# Mutating a minibinder against basic phospholipase A2 PC1

The surface that this binder covers on basic phospholipase A2 PC1 runs from a largely hydrophobic patch around the N-terminal helix, past a glycine-rich loop, to a helix bearing acidic side chains and a loop rich in leucine. The binder is a helical protein of 74 residues. All structures and binding effects described here were computed, not measured.

Target sequence: NLVQFSELIQCVNKGKRATYHYMDYGCYCGKGGSGTPVDALDRCCKTHDDCYGQAEKKGCFPLLSLYNFACFPGAPQCGKGNTCQRFVCACDLKAALCFAKSPYNNNNYNIDIKKKCQTLIYMRLQTQ

Starting binder sequence: MSEEAKRRIESLLQQLLARAEAGGLEGIAHFVLSVAQRQISLYARRHGHDPEAVEDYAQRVKEELLEDLRRRLQ

Backbone model:
């Protein structure tokens, strides 16, 4: 579940950035959900969004479902579980690892979603 | 947006807050509710619903729940 996701982020990123730094970053971390990701960190968030979409299609419930994981510094691991538990844990683990290896650019925190995160089709319709 | 959809959003965010509150951290609650708000909006888009209306309603519920949490932590 999402509490466990926050725990995985803290496990990998201990001492680097608090979770609130990832709540409003780029086009896909927290707000938005459209447009071209602005950098590697934003791509992590888009990939995580897509992973949750796939879990939903499989009939999984990623927001509330509990899974098993162990936090070893630098090497967190998903534990045993049913298909949904393993899939959702993998989504969260991949995102936590992706966050840890991605540069954080302060200029991409709290960007103007309406200007910078539109699809090309949507932008064309609005600018005419 | 239907009253049933509103009730489902409220129930989901309340359940997430309860799980985050058991962990004892306001920052975790804010993160969890913000990610949930986003995922609910994406779900609405994938299923042909109005993602902006869903996102706005979830935002209002999130703000109320976080304000209530802050009051309880004082």

Each round mutated the best design so far, beginning with the starting binder.

## Round 1: R38L

With R38L, the predicted affinity for the target fell. Arg38, on binder helix 2, had formed a salt bridge with the target's Asp49 and hydrogen bonds to the backbone of its Tyr28 and Lys31. Leucine can do neither, which probably explains the loss, although the variant could not be placed reliably.

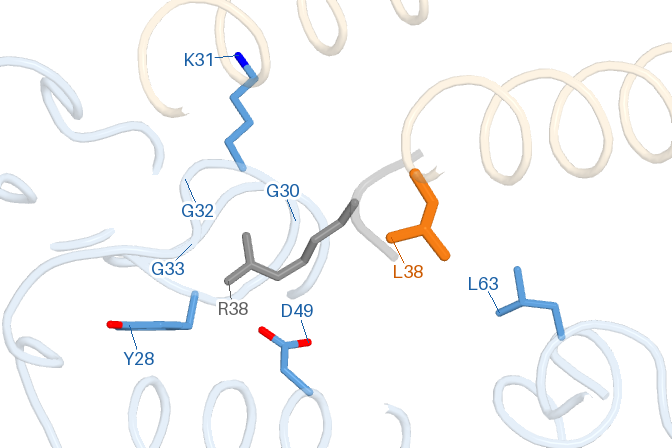
R38L (old side chain gray, new orange) laid onto the earlier pose, with target residues including Tyr28, Lys31 and Asp49 in blue. The close-ups each come from a single predicted structure, whose polar contacts are dashed; only those that persist from model to model count as bonds in the text.

## Round 2: R19A

In terms of predicted binding, R19A made the binder inferior to the best design so far. Arg19, on binder helix 1, had rested against the target's Leu64 and hydrogen-bonded to its backbone. The variant's pose was uncertain, but alanine is plausibly too short to reach the target.

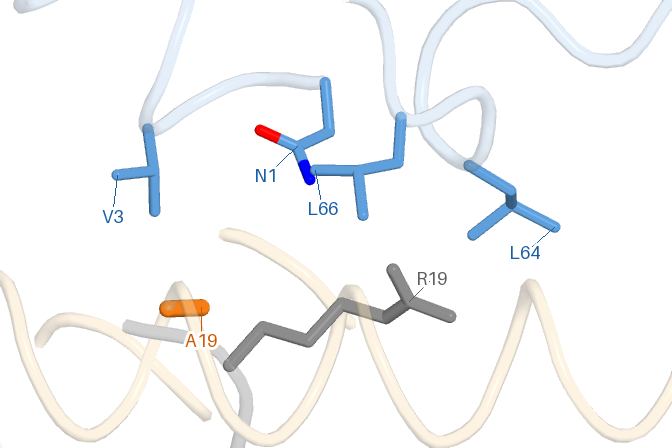
R19A beside the target's Val3, Leu64 and Leu66.

## Round 3: L16F and R46I

Introduced together, L16F and R46I were a setback for modelled binding. The binder's Leu16 had touched target Leu2 and Leu64, while its Arg46 had paired with target Glu56. No dependable pose emerged, and crowding by phenylalanine, the missing charge or both could have been responsible.

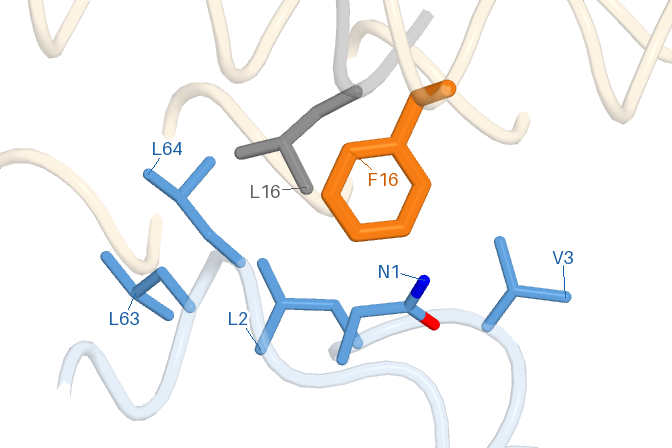
L16F near the target's Leu2, Leu63 and Leu64.

## Round 4: S34R and Q39S

The variant with S34R and Q39S was predicted to bind worse and was dropped. On binder helix 2, Ser34 had only grazed target Met23 and Gly30, whereas Gln39 had hydrogen-bonded to target Asp49 and lain against Tyr52 and Leu63. Serine may fall short of those partners, or arginine may not fit; the uncertain model could not say which.

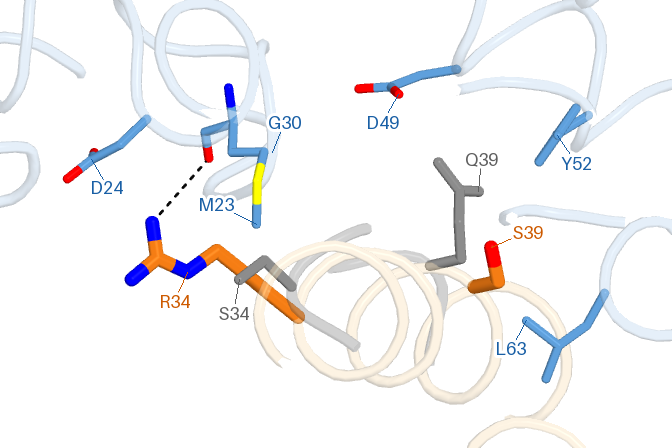
S34R and Q39S with the target's Met23, Gly30, Asp49 and Tyr52.

## Round 5: H30Y and F31M

H30Y with F31M was expected to weaken binding. The binder's His30 had touched target Met23, and its Phe31 had nestled among target Phe5, Ser6, Ile9, Thr19 and Met23. Flexible methionine may fill that hydrophobic site less well than a ring, but the variant lacked a trustworthy pose and neither mutation was tested alone.

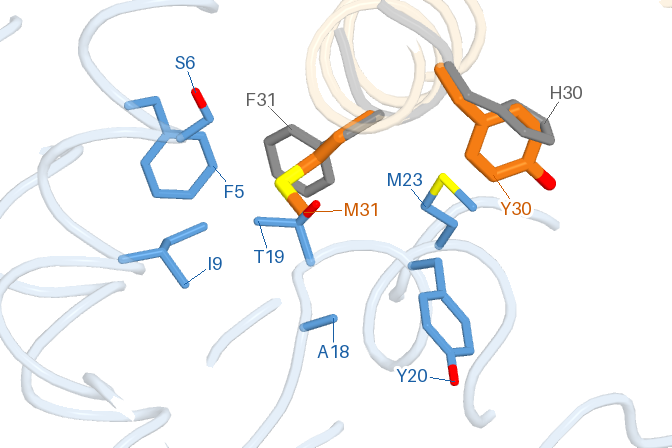
H30Y and F31M laid onto the earlier pose, near the target's Phe5, Ile9, Thr19 and Met23.

## Round 6: R19I

R19I seemed to leave predicted affinity about where it was. The binder's Ile19 gave up arginine's contacts with target Leu64 and met Val3 instead, while binder Arg38 gained a hydrogen bond to the backbone of target Gly30. Taken with R19A, this suggests that position 19 needs enough bulk to reach the target more than it needs a charge. The starting binder remained the best design so far.

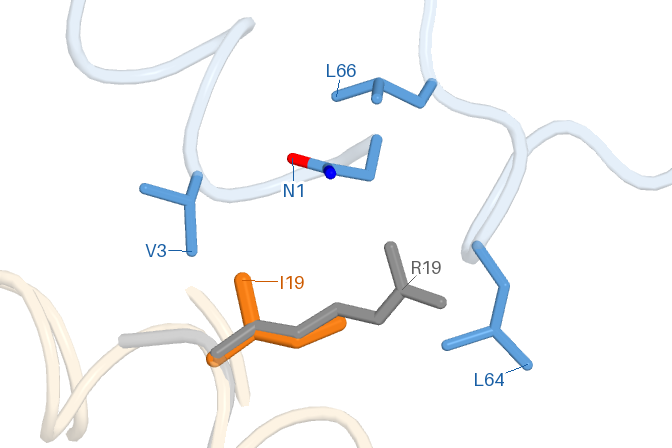
R19I with the target's Val3 and Leu64.

## Round 7: R46E

With R46E, computed affinity dropped, and the binder's placement became uncertain. Arg46, on binder helix 2, had formed a salt bridge with target Glu56, so glutamate presumably turned an attraction into a repulsion.

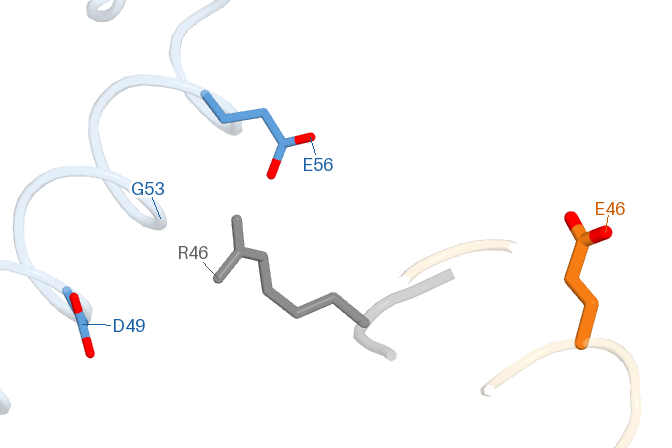
R46E laid onto the earlier pose, beside the target's Asp49, Gly53 and Glu56.

## Round 8: G23R

For predicted binding, G23R made the binder far superior to the best design so far. Gly23, on binder helix 1, had made no lasting contact, but arginine reached the target's Glu7 and formed a salt bridge. The binder's Leu25, Ile28 and Phe31 also gained contacts with target Glu7, Ser6 and Tyr22, respectively. The new charge pair and the extra packing probably both helped. G23R was carried forward.

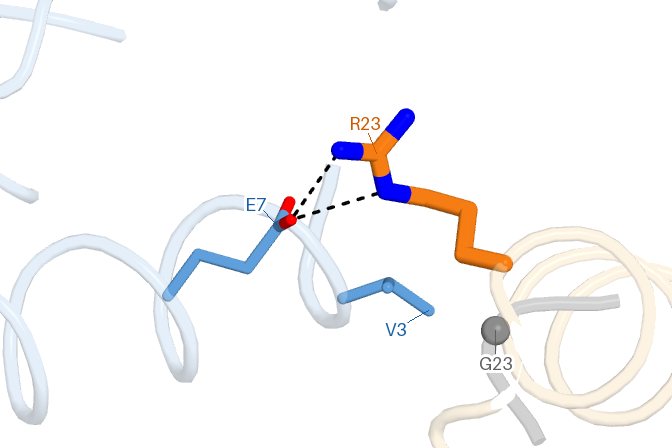
G23R with the target's Val3 and Glu7.

## Round 9: R38D

Introduced into this binder, R38D was a large setback for predicted binding and left no convincing pose. Aspartate cannot donate the hydrogen bonds that binder Arg38 had made to the target's glycine-rich loop, and it would probably repel Asp49, arginine's salt-bridge partner on the target.

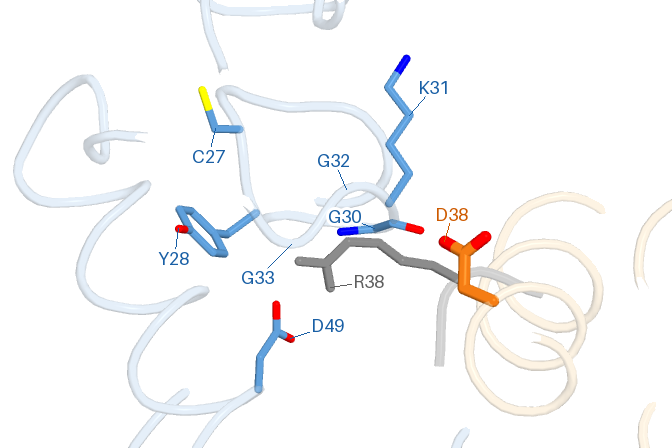
R38D among the target's Tyr28, Gly30, Lys31 and Asp49.

## Round 10: E55W

The E55W variant was predicted to bind better and was kept. Glu55, on binder helix 3, had had no steady partner, whereas tryptophan lay against the target's Gly30 and Lys31. Binder Arg38 traded its contacts with target Lys31 for a hydrogen bond to the Gly30 backbone, and binder Phe31 lost touch with target Tyr22. A broad ring can cover the backbone that glycine leaves exposed, which may account for the gain.

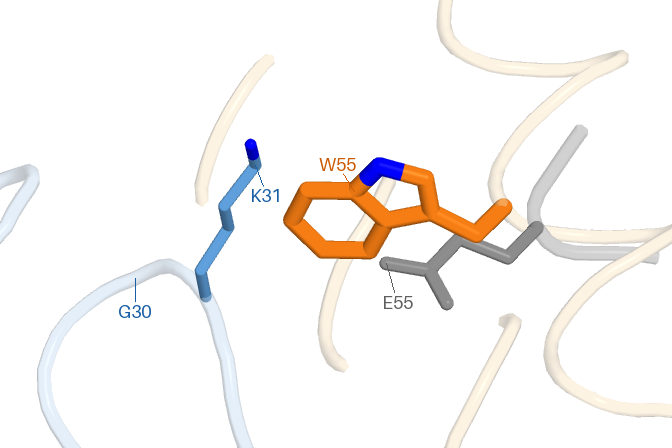
E55W beside the target's Gly30 and Lys31.

## Round 11: L12I and I28E

Together, L12I and I28E were expected to improve binding. Binder residue 12 shifted from the target's Leu63 and Leu64 to its Phe61. On binder helix 2, Glu28 kept isoleucine's contact with target Ser6, added Gln10 and Thr19, and hydrogen-bonded to Thr19. Glutamate plausibly suits those polar neighbours, but the credit cannot be divided between the mutations. Both were carried forward.

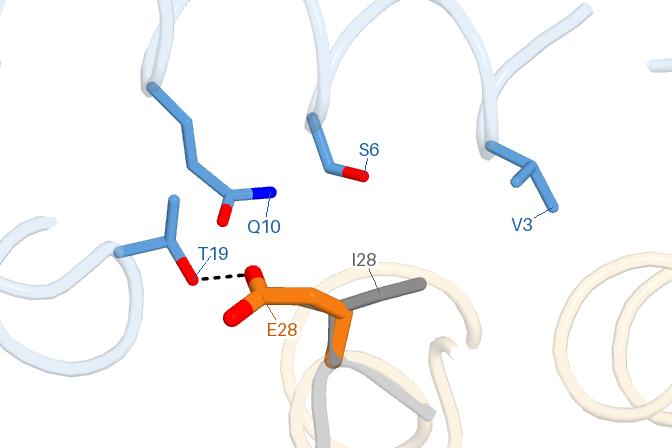
I28E with the target's Ser6, Gln10 and Thr19.

## Round 12: L16W

L16W appeared to leave modelled affinity far lower. Binder Leu16 had sat against target Leu2 and Leu64, while tryptophan touched Asn1, Leu2, Val3 and Leu63. The binder's Gln15 and Arg19 lost their hold on target Leu64, and its Glu28 left target Gln10, although its Arg46 gained target Gly53. The bulky ring probably displaced helix 1, costing more than its own new contacts provided.

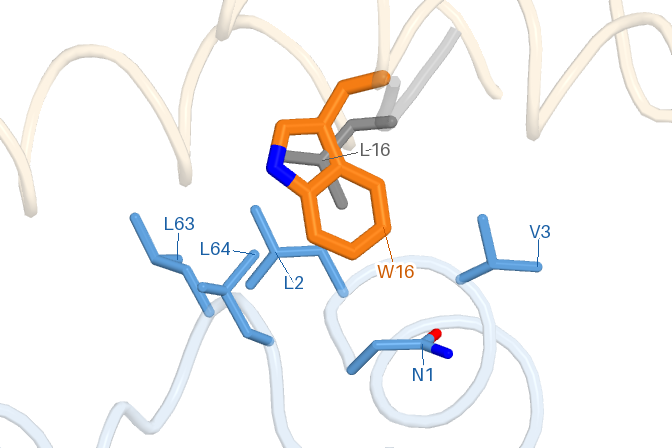
L16W among the target's Asn1, Leu2, Val3, Leu63 and Leu64.

## Round 13: I12F and L42K

With I12F and L42K, predicted affinity fell. Binder residue 12 moved from target Phe61 back to Leu63 and Leu64. Binder Lys42 stayed against target Asp49, as leucine had, and added a hydrogen bond to the Gly33 backbone. Despite further new contacts by the binder's Arg19 and Arg46, its Gln15, Leu16 and Arg19 all lost interactions with target Leu64. This hints at crowding by phenylalanine, though lysine may have contributed.

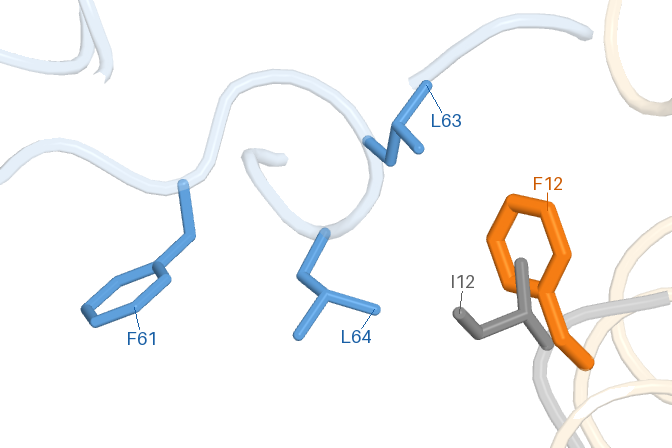
I12F near the target's Phe61, Leu63 and Leu64.

## Round 14: R46K

In computed binding, R46K put the binder on par with the best design so far. Lysine preserved the salt bridge with target Glu56, suggesting that either positive side chain serves here. The binder's Arg46 was retained.

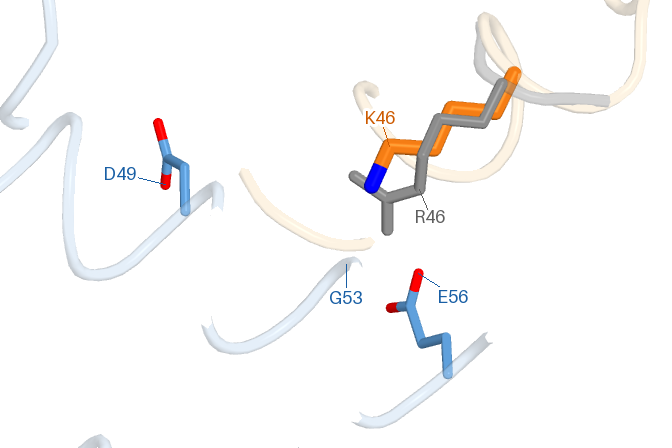
R46K with the target's Gly53 and Glu56.

## Round 15: L42P

Placed in binder helix 2, L42P was a severe setback for predicted binding. Proline still touched target Asp49, and only the hydrogen bond from binder Arg38 to target Gly30 disappeared. The contacts hardly explain so large an effect; proline, which lacks a backbone amide hydrogen, probably destabilized the helix.

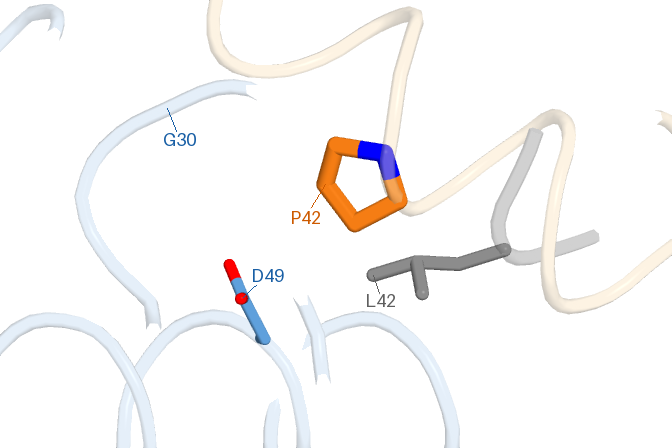
L42P near the target's Gly30 and Asp49.

## Round 16: L16R

The L16R variant was modelled as binding far worse and was discarded. Its pose was unresolved, but replacing binder Leu16 would presumably force a long, charged side chain against the target's hydrophobic Leu2 and Leu64.

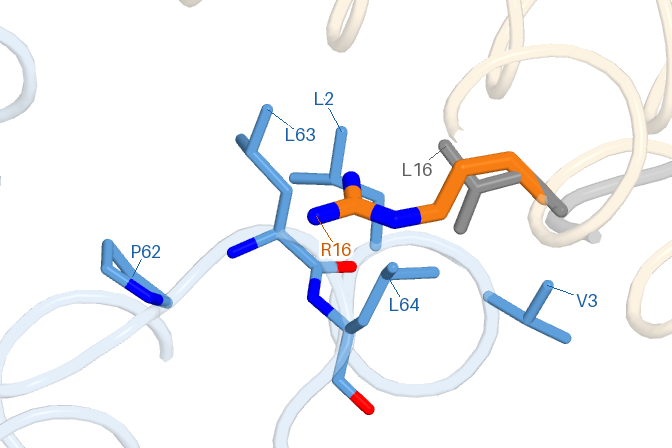
L16R laid onto the earlier pose, beside the target's Leu2, Leu63 and Leu64.

## Round 17: H30L and W55D

H30L with W55D was expected to leave binding about as it was, and neither was adopted. Binder Leu30 touched target Met23, as histidine had. Binder Asp55 lost tryptophan's contacts with target Gly30 and Lys31, while binder Arg38 regained packing against Lys31 and lost its hydrogen bond to Gly30. Leucine may have offset the missing ring, or the ring may matter less than round 10 suggested.

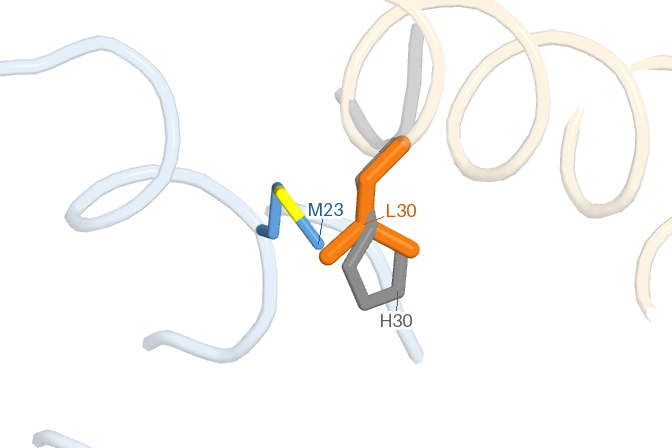
H30L beside the target's Met23.

## Round 18: A36R

A36R seemed to leave predicted affinity far lower. Ala36, on binder helix 2, had just brushed the target's Leu2 and Leu63. The variant could not be positioned with confidence, but that hydrophobic gap probably has little room for a large, charged residue.

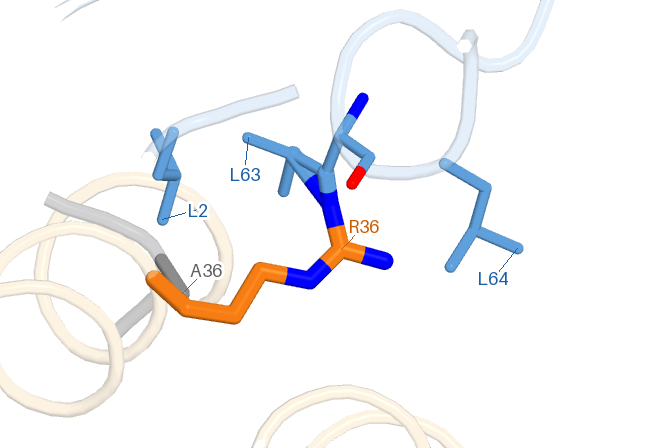
A36R with the target's Leu2, Leu63 and Leu64.

## The resulting design

The best design overall combined L12I, G23R, I28E and E55W. It was predicted to bind far better than the starting binder, and its interface was modelled with confidence.

Final binder sequence: MSEEAKRRIESILQQLLARAEARGLEGEAHFVLSVAQRQISLYARRHGHDPEAVWDYAQRVKEELLEDLRRRLQ

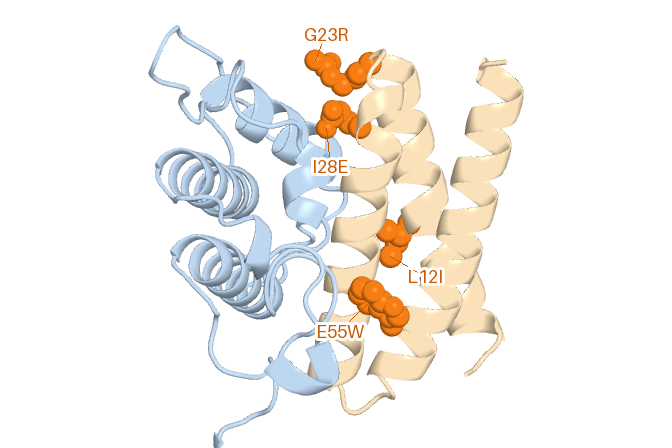
The final complex, with the target pale blue, the binder pale orange and the side chains changed by L12I, G23R, I28E and E55W as orange spheres.

## What this target wants from a binder

The predictions favor positive binder side chains opposite the target's acids: Arg23 at Glu7, Arg38 at Asp49 and the nearby loop backbone, and arginine or lysine at position 46 facing Glu56.

Between these, they favor hydrophobic residues of fitting size, with binder Leu16 against target Leu2 and Leu64, something larger than alanine at position 19, and a small residue at 36. Tryptophan was preferred to glutamate at binder position 55, though it may be replaceable. The binder's Ile12, polar Glu28, aromatic Phe31 and hydrogen-bonding Gln39 also belong to the favored interface, but were tested only in paired mutations.

The predictions argue against removing the binder's charge at 38, reversing it at 38 or 46, placing tryptophan or arginine at 16, crowding 36 with arginine, and putting proline into helix 2 at 42.